A helical minibinder against a phage side tail fibre repeat

A tyrosine stood at one end of the binding site, on a strand beside valine and isoleucine side chains, offering both an aromatic face and a hydrogen-bonding hydroxyl. It belonged to the target, a bacteriophage lambda Stf side tail fibre repeat 2 from an uncultured Caudovirales phage.

Target sequence: MATGFPAATGDVLTANMFNGLITFTVGSDKTDDYTVVLTDQYQTLIPMNKATAVAFKIPTDASVAFPVGTAITILNKGAGVCTISAVTSGTTTVLSAGAVAASPTLAQYKSAVAIKTAVNQWYIVGAIA

Starting binder, 87 residues: SEEESEEQRKEFQKILESFRETIQSMRRFMQRIMEERERAEEEGGDGEENEELREELRSAEAFEQVLRQLERNYNVMEQAFEKAFNQ

Folding the sequences together gives this model.
């Protein structure tokens, strides 16, 4: 399928045009807390869009068995701060910049990549606070 | 409509900027990992005291692959944006 980007000057950019990029699968906007699912492993861009505080959740390996190397891109479009955290903090370790388990945040129009590096271990890299 | 197109142009521009910032943050993170590797090698660390560094180094290949993918995606999106909105 041809992407919609070169179709014509002035074409409306949509989530569907974003989905035409060969290396991203763009999900629909998440307007509430979201826990990633197995199909998100296919280089998915997940747009968060809530006006108030919202959570992006990473499940345990027992619940969803992502392969090591899985990368999921998170974009916060909403005015509410998006916190990236583990569903079960005692089991899943979420790290940023080499820190021990943390809950990094994304302000509006900030993005990050969650990268699975080991069993129940994820690094969050990007424009986080 | 022209108003809808302009609003979507501005939104896509913000999205592009968010990815540029993410790429830059990831580059800085990768640079720190490489500096830690060089420091450990200069000190003659063969690895037992550096098992955390070894895990980071194994992960560094994954980080680099993700960074290259993000850079490719950004370049494609930027070119598509230019074609669609900057006549």
């Amino acid at each position: 399928m041809a992407t919609g980007f070169p179709a014509a000057t002035g074409d409306v950019l949509t989530a569907n045009m974003f989905n035409g990029l060969i290396t991203f699968t763009v999900g629909s906007d998440k307007t509430d807390d979201y826990t990633v699912v197995l199909t998100d492993q296919y280089q998915t861009l997940i747009p968060m869009n809530k006006a108030t505080a919202v959570a992006f959740k990473i499940p345990t390996d027992a619940s969803v068995a992502f392969p090591v190397g899985t990368a999921i891109t998170i974009l916060n479009k909403g005015a509410g701060v998006c916190t990236i955290s583990a569903v079960t903090s005692g089991t899943t370790t979420v790290l940023s910049a080499g820190a021990v388990a943390a809950s990094p945040t994304l302000a509006q129009y900030k993005s990050a990549v969650a990268i699975k590096t080991a069993v129940n271990q994820w690094y969050i890299v990007g424009a986080i606070a | 409509s022209e108003e809808e197109s302009e609003e979507q142009r501005k939104e896509f521009q913000k999205i592009l900027e968010s990815f540029r910032e993410t790429i830059q943050s990831m580059r800085r993170f990768m640079q720190r990992i490489m500096e830690e590797r060089e420091r450990a090698e200069e000190e003659g660390g063969d690895g037992e005291e550096n098992e955390e560094l070894r895990e980071e180094l194994r992960s560094a290949e994954a980080f680099e692959q993700v960074l290259r993918q993000l850079e490719r995606n950004y370049n494609v999106m930027e070119q598509a944006f230019e074609k669609a909105f900057n006549q």

The binder laid two helices across the target's strands. Its F29, on the first helix, and F63, on the second, both met that tyrosine, Y123. All structures and outcomes described here came from computation, and none was measured. Each mutant was made from the best design so far.

The first mutant carried K14L and M26L in the first helix, where K14 had touched target Y109 and M26 target V125. It ranked far better, and both mutations were kept. L14 stayed against target Y109, while L26 reached target I115 as well as V125 in a shifted pose. Branched leucine may have fitted this nonpolar patch better than flexible methionine, although neither mutation was tested alone.

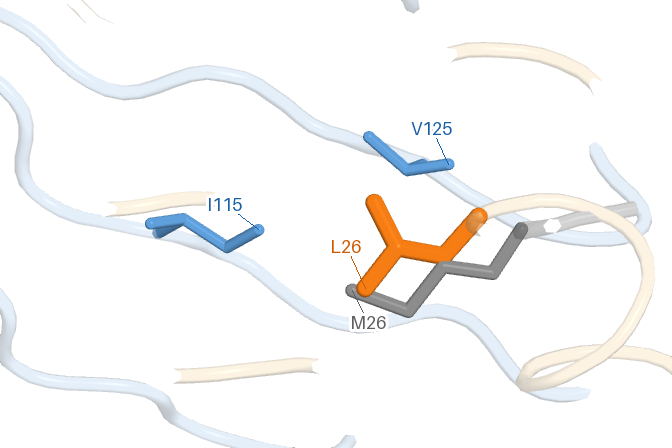
M26L beside target I115 and V125, with the old side chain gray, the new one orange and target residues blue. Each close-up shows one of several predicted models, with close polar atoms joined by dashes; the text counts only contacts that most of the models share.

L70Y, V76S and E82L altered the second helix. L70 had rested on target V113 and V76 on target F24, while E82 had no lasting partner. The modelled interface deteriorated sharply. Y70 added contacts, including a hydrogen bond to target T73, and S76 met target L21, but the binder moved and its L26 left target I115. The bulkier ring may have displaced neighbouring packing.

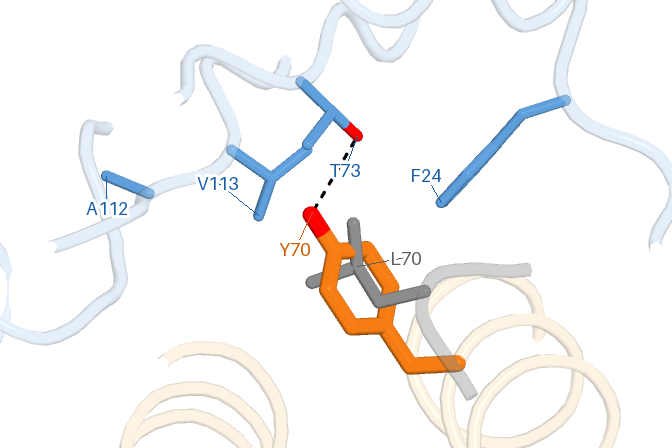
L70Y with target F24, T73, A112 and V113.

On the same helix came E55D, A60L and V66A. E55 had hydrogen-bonded to target Q121, A60 had no regular contact, and V66 lay against target A71 and I115. The combination was predicted to be helpful and was carried forward. In an adjusted pose, D55 bonded to both target Q121 and Y123, A66 retained target I115, and L60 remained unengaged. Shorter side chains perhaps let the helix settle, since binder A62 now reached target T117 and binder Q65 the backbone of target G69.

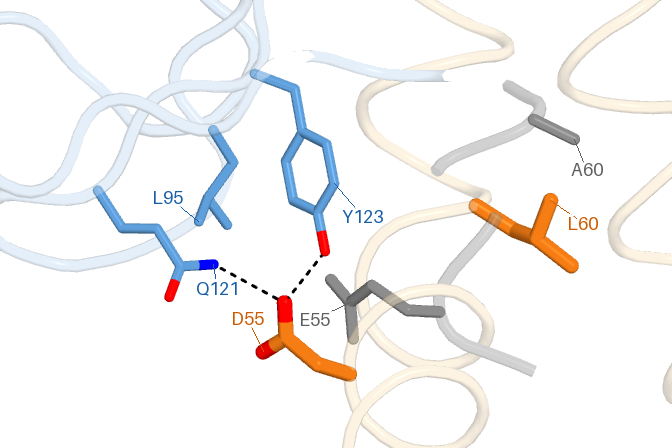
E55D and A60L with target L95, Q121 and Y123.

F29D and F85Y replaced a ring lying against target A97, Y123 and V125 and another, near the binder's end, touching target F18. This mutant ranked far worse. D29 kept only target A97, and Y85 had no steady partner. A small, charged carboxylate was probably a poor cover for the nonpolar surface.

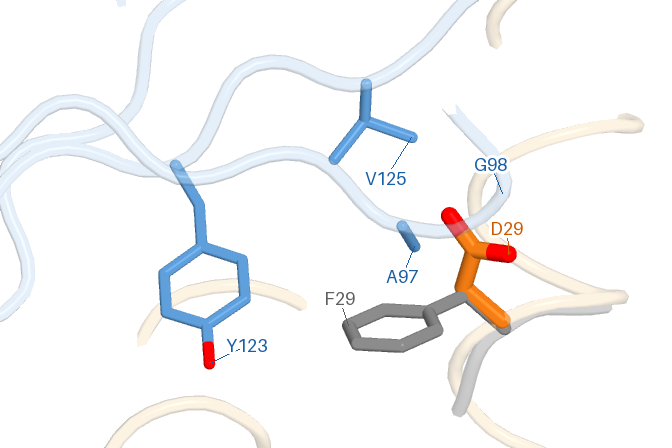
F29D with target A97, G98, Y123 and V125.

S59N and Q69M changed a serine beside target T117 and a glutamine bonded to the backbone of target A71. The modelled interface deteriorated. Both replacements kept their neighbours, but methionine could not supply the hydrogen bond, and binder D55 lost its bonds too. The missing polar links plausibly contributed.

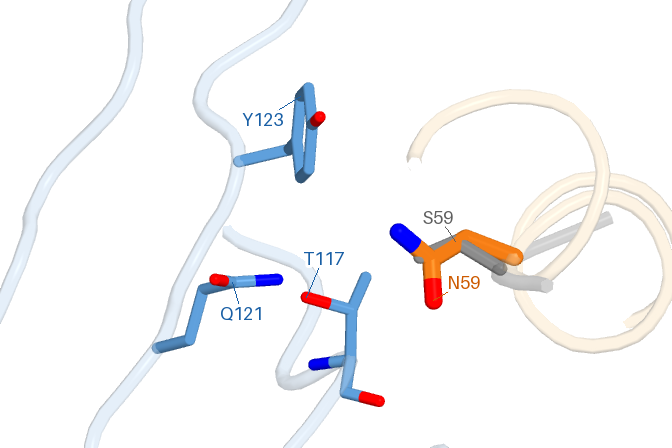
S59N with target T117, Q121 and Y123.

N73F was paired with F85Y, at positions that had touched target T44 and F18 respectively. The pair was predicted to be harmful. F73 found target F24 and Q43, but Y85 again disengaged, and the shifted binder lost contacts with target V113, I115 and T117. The new aromatic packing apparently did not repay those losses.

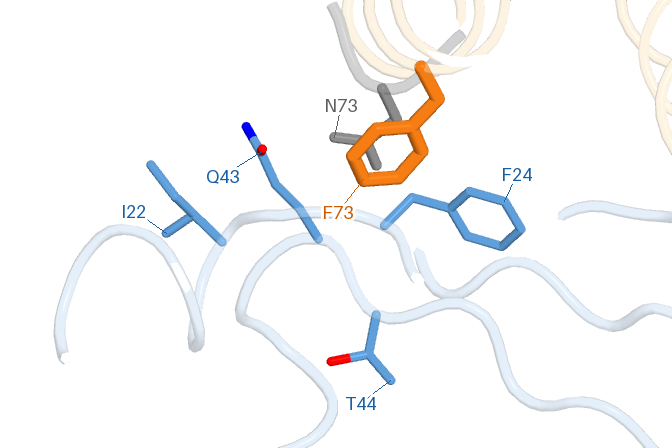
N73F with target I22, F24, Q43 and T44.

Another mutant combined S18A, S59N and V76A. On the first helix, S18 had hydrogen-bonded to target Y109 and S111; S59 adjoined target T117, and V76 grazed target T25. It ranked worse. A18 touched target K110 but kept only the bond from its own backbone to target S111, while N59 held its contact and A76 had none. Loss of the S18 hydroxyl was a likely cost, though S59N had also appeared in an earlier setback.

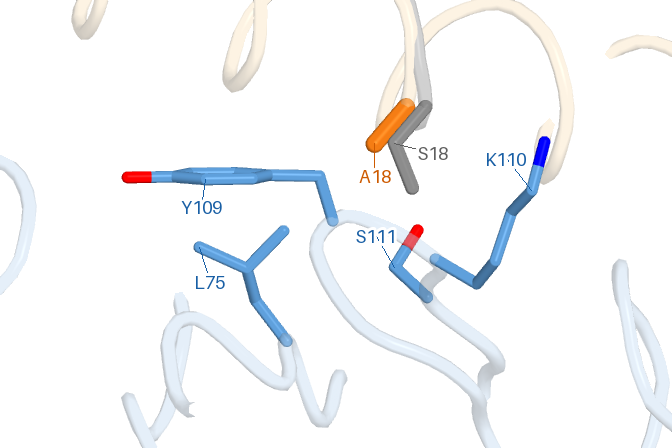
S18A with target L75, Y109, K110 and S111.

R9K, E52R and A80Q involved two residues without steady target contacts and an alanine that brushed target T25. The modelled interface deteriorated greatly. None of the new side chains engaged the target, yet the pose changed and binder E11, T22 and L26 each lost an interaction. The local contacts did not explain this.

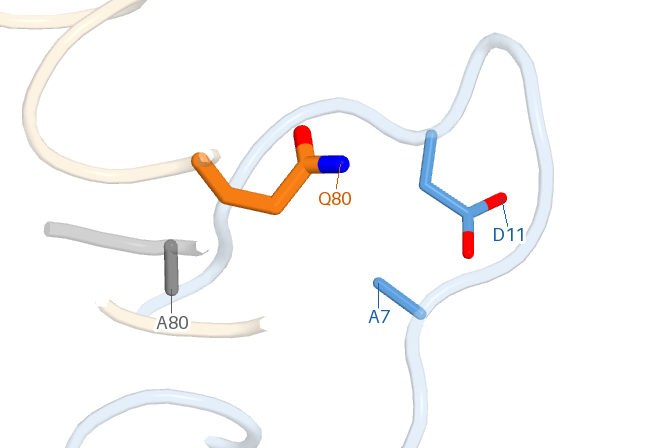
A80Q with target A7 and D11, the old binder superimposed on the new pose.

F63I and Q65E lay midway along the second helix, where F63 spanned target I115, T117 and Y123 and Q65 bonded to target G69. They were predicted to be very harmful. I63 reached only target I115, and E65 lost its partner. Isoleucine presumably lacked the ring's reach, and charged glutamate could not donate a hydrogen bond as the amide could.

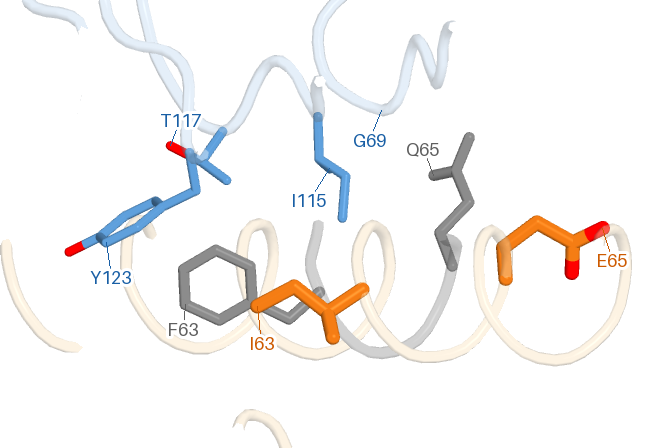
F63I and Q65E with target G69, I115, T117 and Y123.

F12Y and A84W faced the target's helical region, where F12 had touched target I22 and A84 target F18. The ranking hardly moved. Y12 turned to target F24, and although W84 made no lasting contact, binder K83 took over at target F18. This edge seemed able to exchange partners.

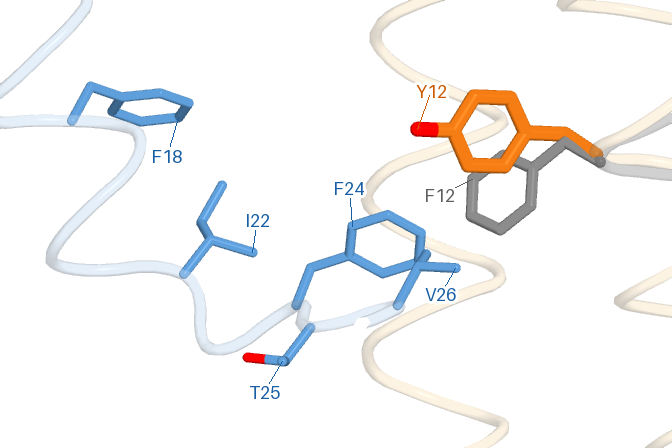
F12Y with target F18, I22, F24, T25 and V26.

D55N and E56Q turned two acids into amides. D55 had bonded to target Q121 and Y123, and E56 leaned on that same tyrosine. The exchange was predicted to be harmless, but was not kept. All those contacts survived, suggesting that they did not require negative charge.

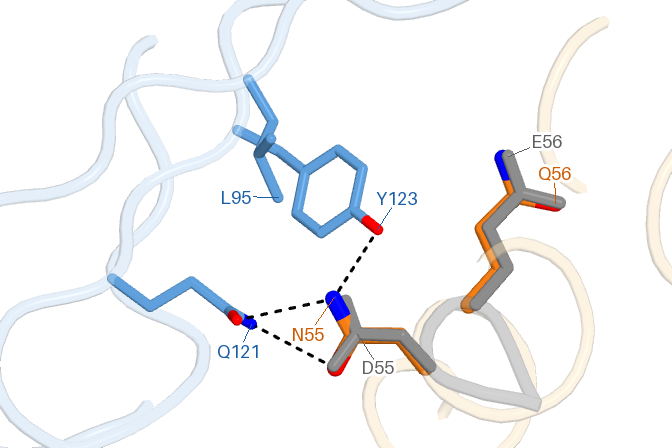
D55N and E56Q with target L95, Q121 and Y123.

L26F, F63E and A84L came together. L26 had covered target I115 and V125, F63 target I115, T117 and Y123, and A84 target F18. The mutant ranked far worse and could not be placed reliably on the target, so no new contacts could be read. A buried charge at binder position 63 or crowding at 26 could have been responsible.

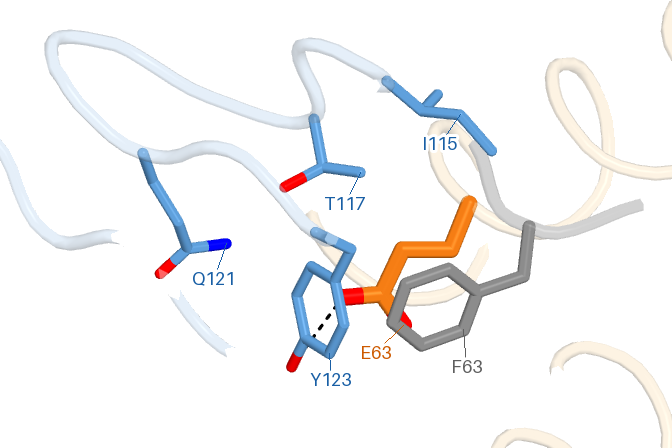
F63E with target I115, T117, Q121 and Y123.

E11Q accompanied F12Y in the first helix. E11 had formed a salt bridge with target K77 and a hydrogen bond with target Y109, while F12 touched target I22. The modelled interface held about level. Q11 kept the hydrogen bond, and Y12 met target I22 and V26. The lost salt bridge therefore appeared dispensable.

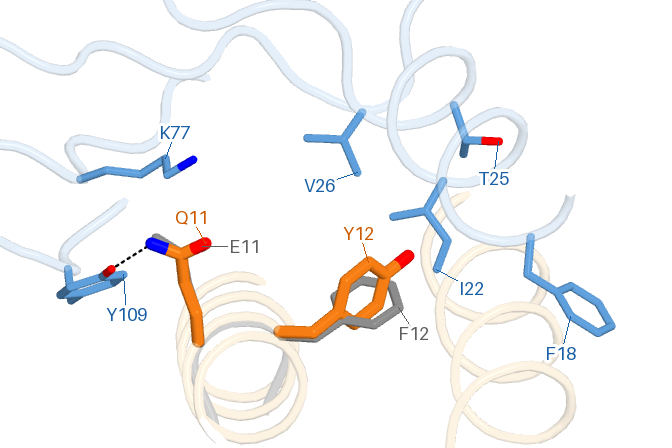
E11Q and F12Y with target F18, I22, V26, K77 and Y109.

In the mutant with S5F, Q8G and F19S, S5 had been free of the target, Q8 had touched target F18, and F19 had covered target T44, L45 and T73. These mutations were predicted to be strongly harmful. None of the replacements held a contact, and the pose shifted. Removing the ring probably cost nonpolar packing, and glycine may also have loosened the helix.

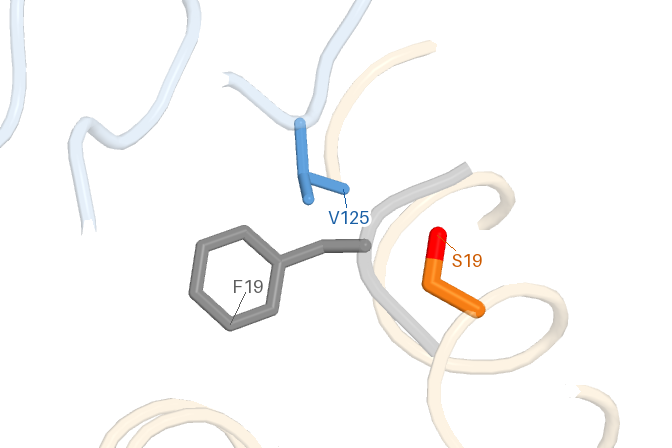
F19S with target V125, the old binder superimposed on the new pose.

Q8V, S18W and E56W replaced, in turn, a neighbour of target F18, the serine bonded to target Y109 and S111, and a neighbour of target Y123. The modelled interface deteriorated severely. V8 lost contact, whereas W56 kept it. W18 lay against target L75 and Y109 without serine's side-chain bonds, and binder E11 and L14 lost that tyrosine. The indole was probably too large for this polar niche.

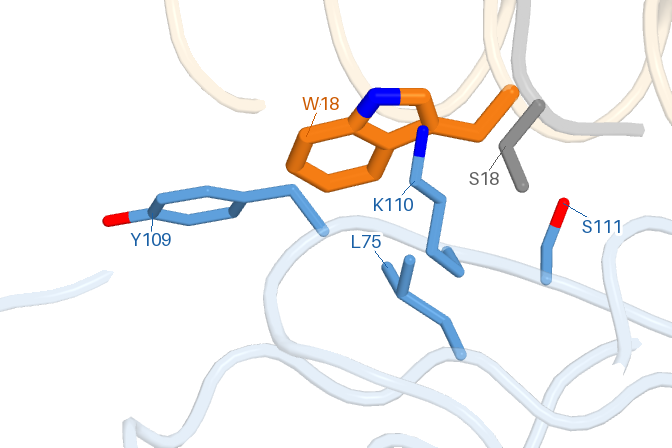
S18W with target L75, Y109, K110 and S111.

F12Y and L14R changed residues resting on target I22 and Y109 respectively. This mutant ranked about the same. Y12 touched target F18 and I22, and R14 stayed on target Y109, perhaps through its aliphatic stem. Tolerance of a positive charge here hinted that the first mutant had owed more to M26L than to K14L.

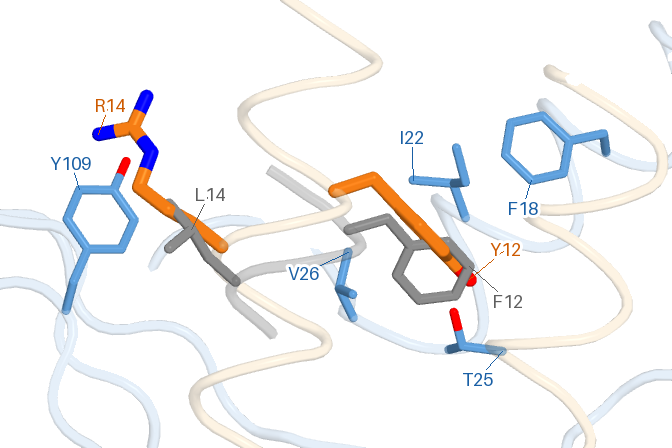
F12Y and L14R with target F18, I22, T25, V26 and Y109.

F12I and F29Q exchanged the ring beside target I22 and the ring over target A97, Y123 and V125. The result ranked far worse. I12 moved to target F18, Q29 retained only target A97, and binder D55 lost its hydrogen bonds. Because neutral glutamine gave up the same contacts as aspartate, the missing ring seemed a likelier cause than charge alone.

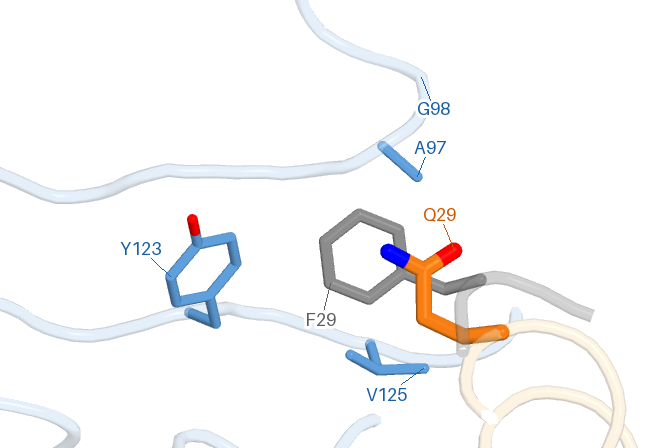
F29Q with target A97, G98, Y123 and V125.

E56Q and A62L altered second-helix neighbours of target Y123 and T117 respectively. They were predicted to be harmless, with no clear gain. Both contacts persisted and L62 added target V68, but binder Q65 let go of target G69. The gain and loss may have cancelled.

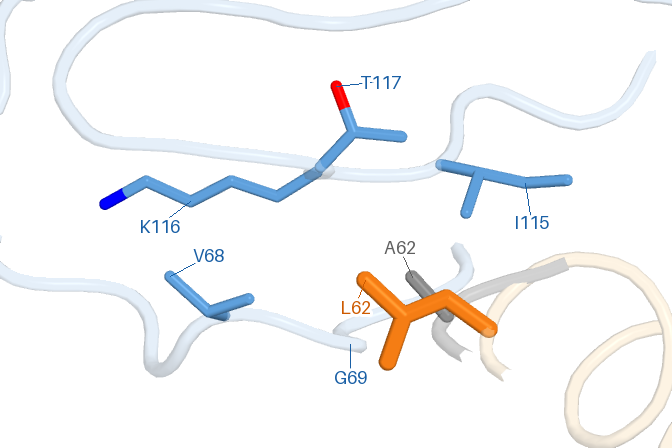
A62L with target V68, G69, I115, K116 and T117.

The best design overall was the third mutant, carrying K14L, M26L, E55D, A60L and V66A. It ranked far better than the start, and its interface was predicted with confidence.

Final sequence: SEEESEEQRKEFQLILESFRETIQSLRRFMQRIMEERERAEEEGGDGEENEELRDELRSLEAFEQALRQLERNYNVMEQAFEKAFNQ

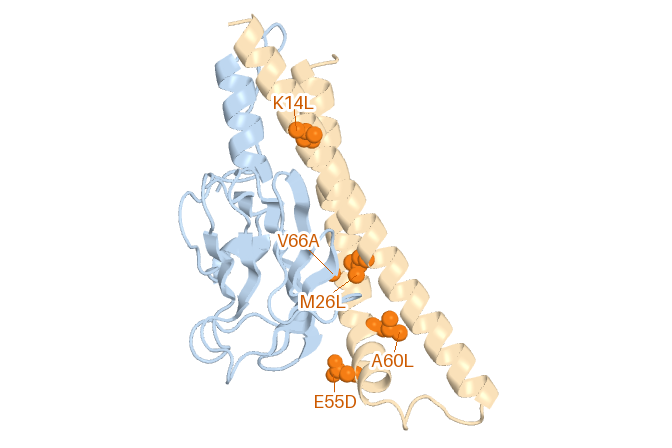
The whole final complex, with the target pale blue, the binder pale orange and side chains differing from the start as orange spheres.

Taken together, the predictions favored a nonpolar binder face over the target's strands: F29 and F63 around target Y123, leucine at 26 against target I115 and V125, F19 over target L45 and T73, and compact A66 and L70. They also favored hydrogen bonds around that face, from a small serine at binder position 18, aspartate or asparagine at 55, and glutamine at 69. Binder positions 11, 12, 14, 56, 62 and 84 accepted some substitutions.

Since mutations always came in groups, these assignments remained inferences. The predictions argued against trading the central rings for smaller or polar side chains, adding bulky aromatics at binder positions 18, 70 or 73, and introducing S59N or F85Y. Extra contacts were of little use when the binder shifted and its L26 lost hold of target I115.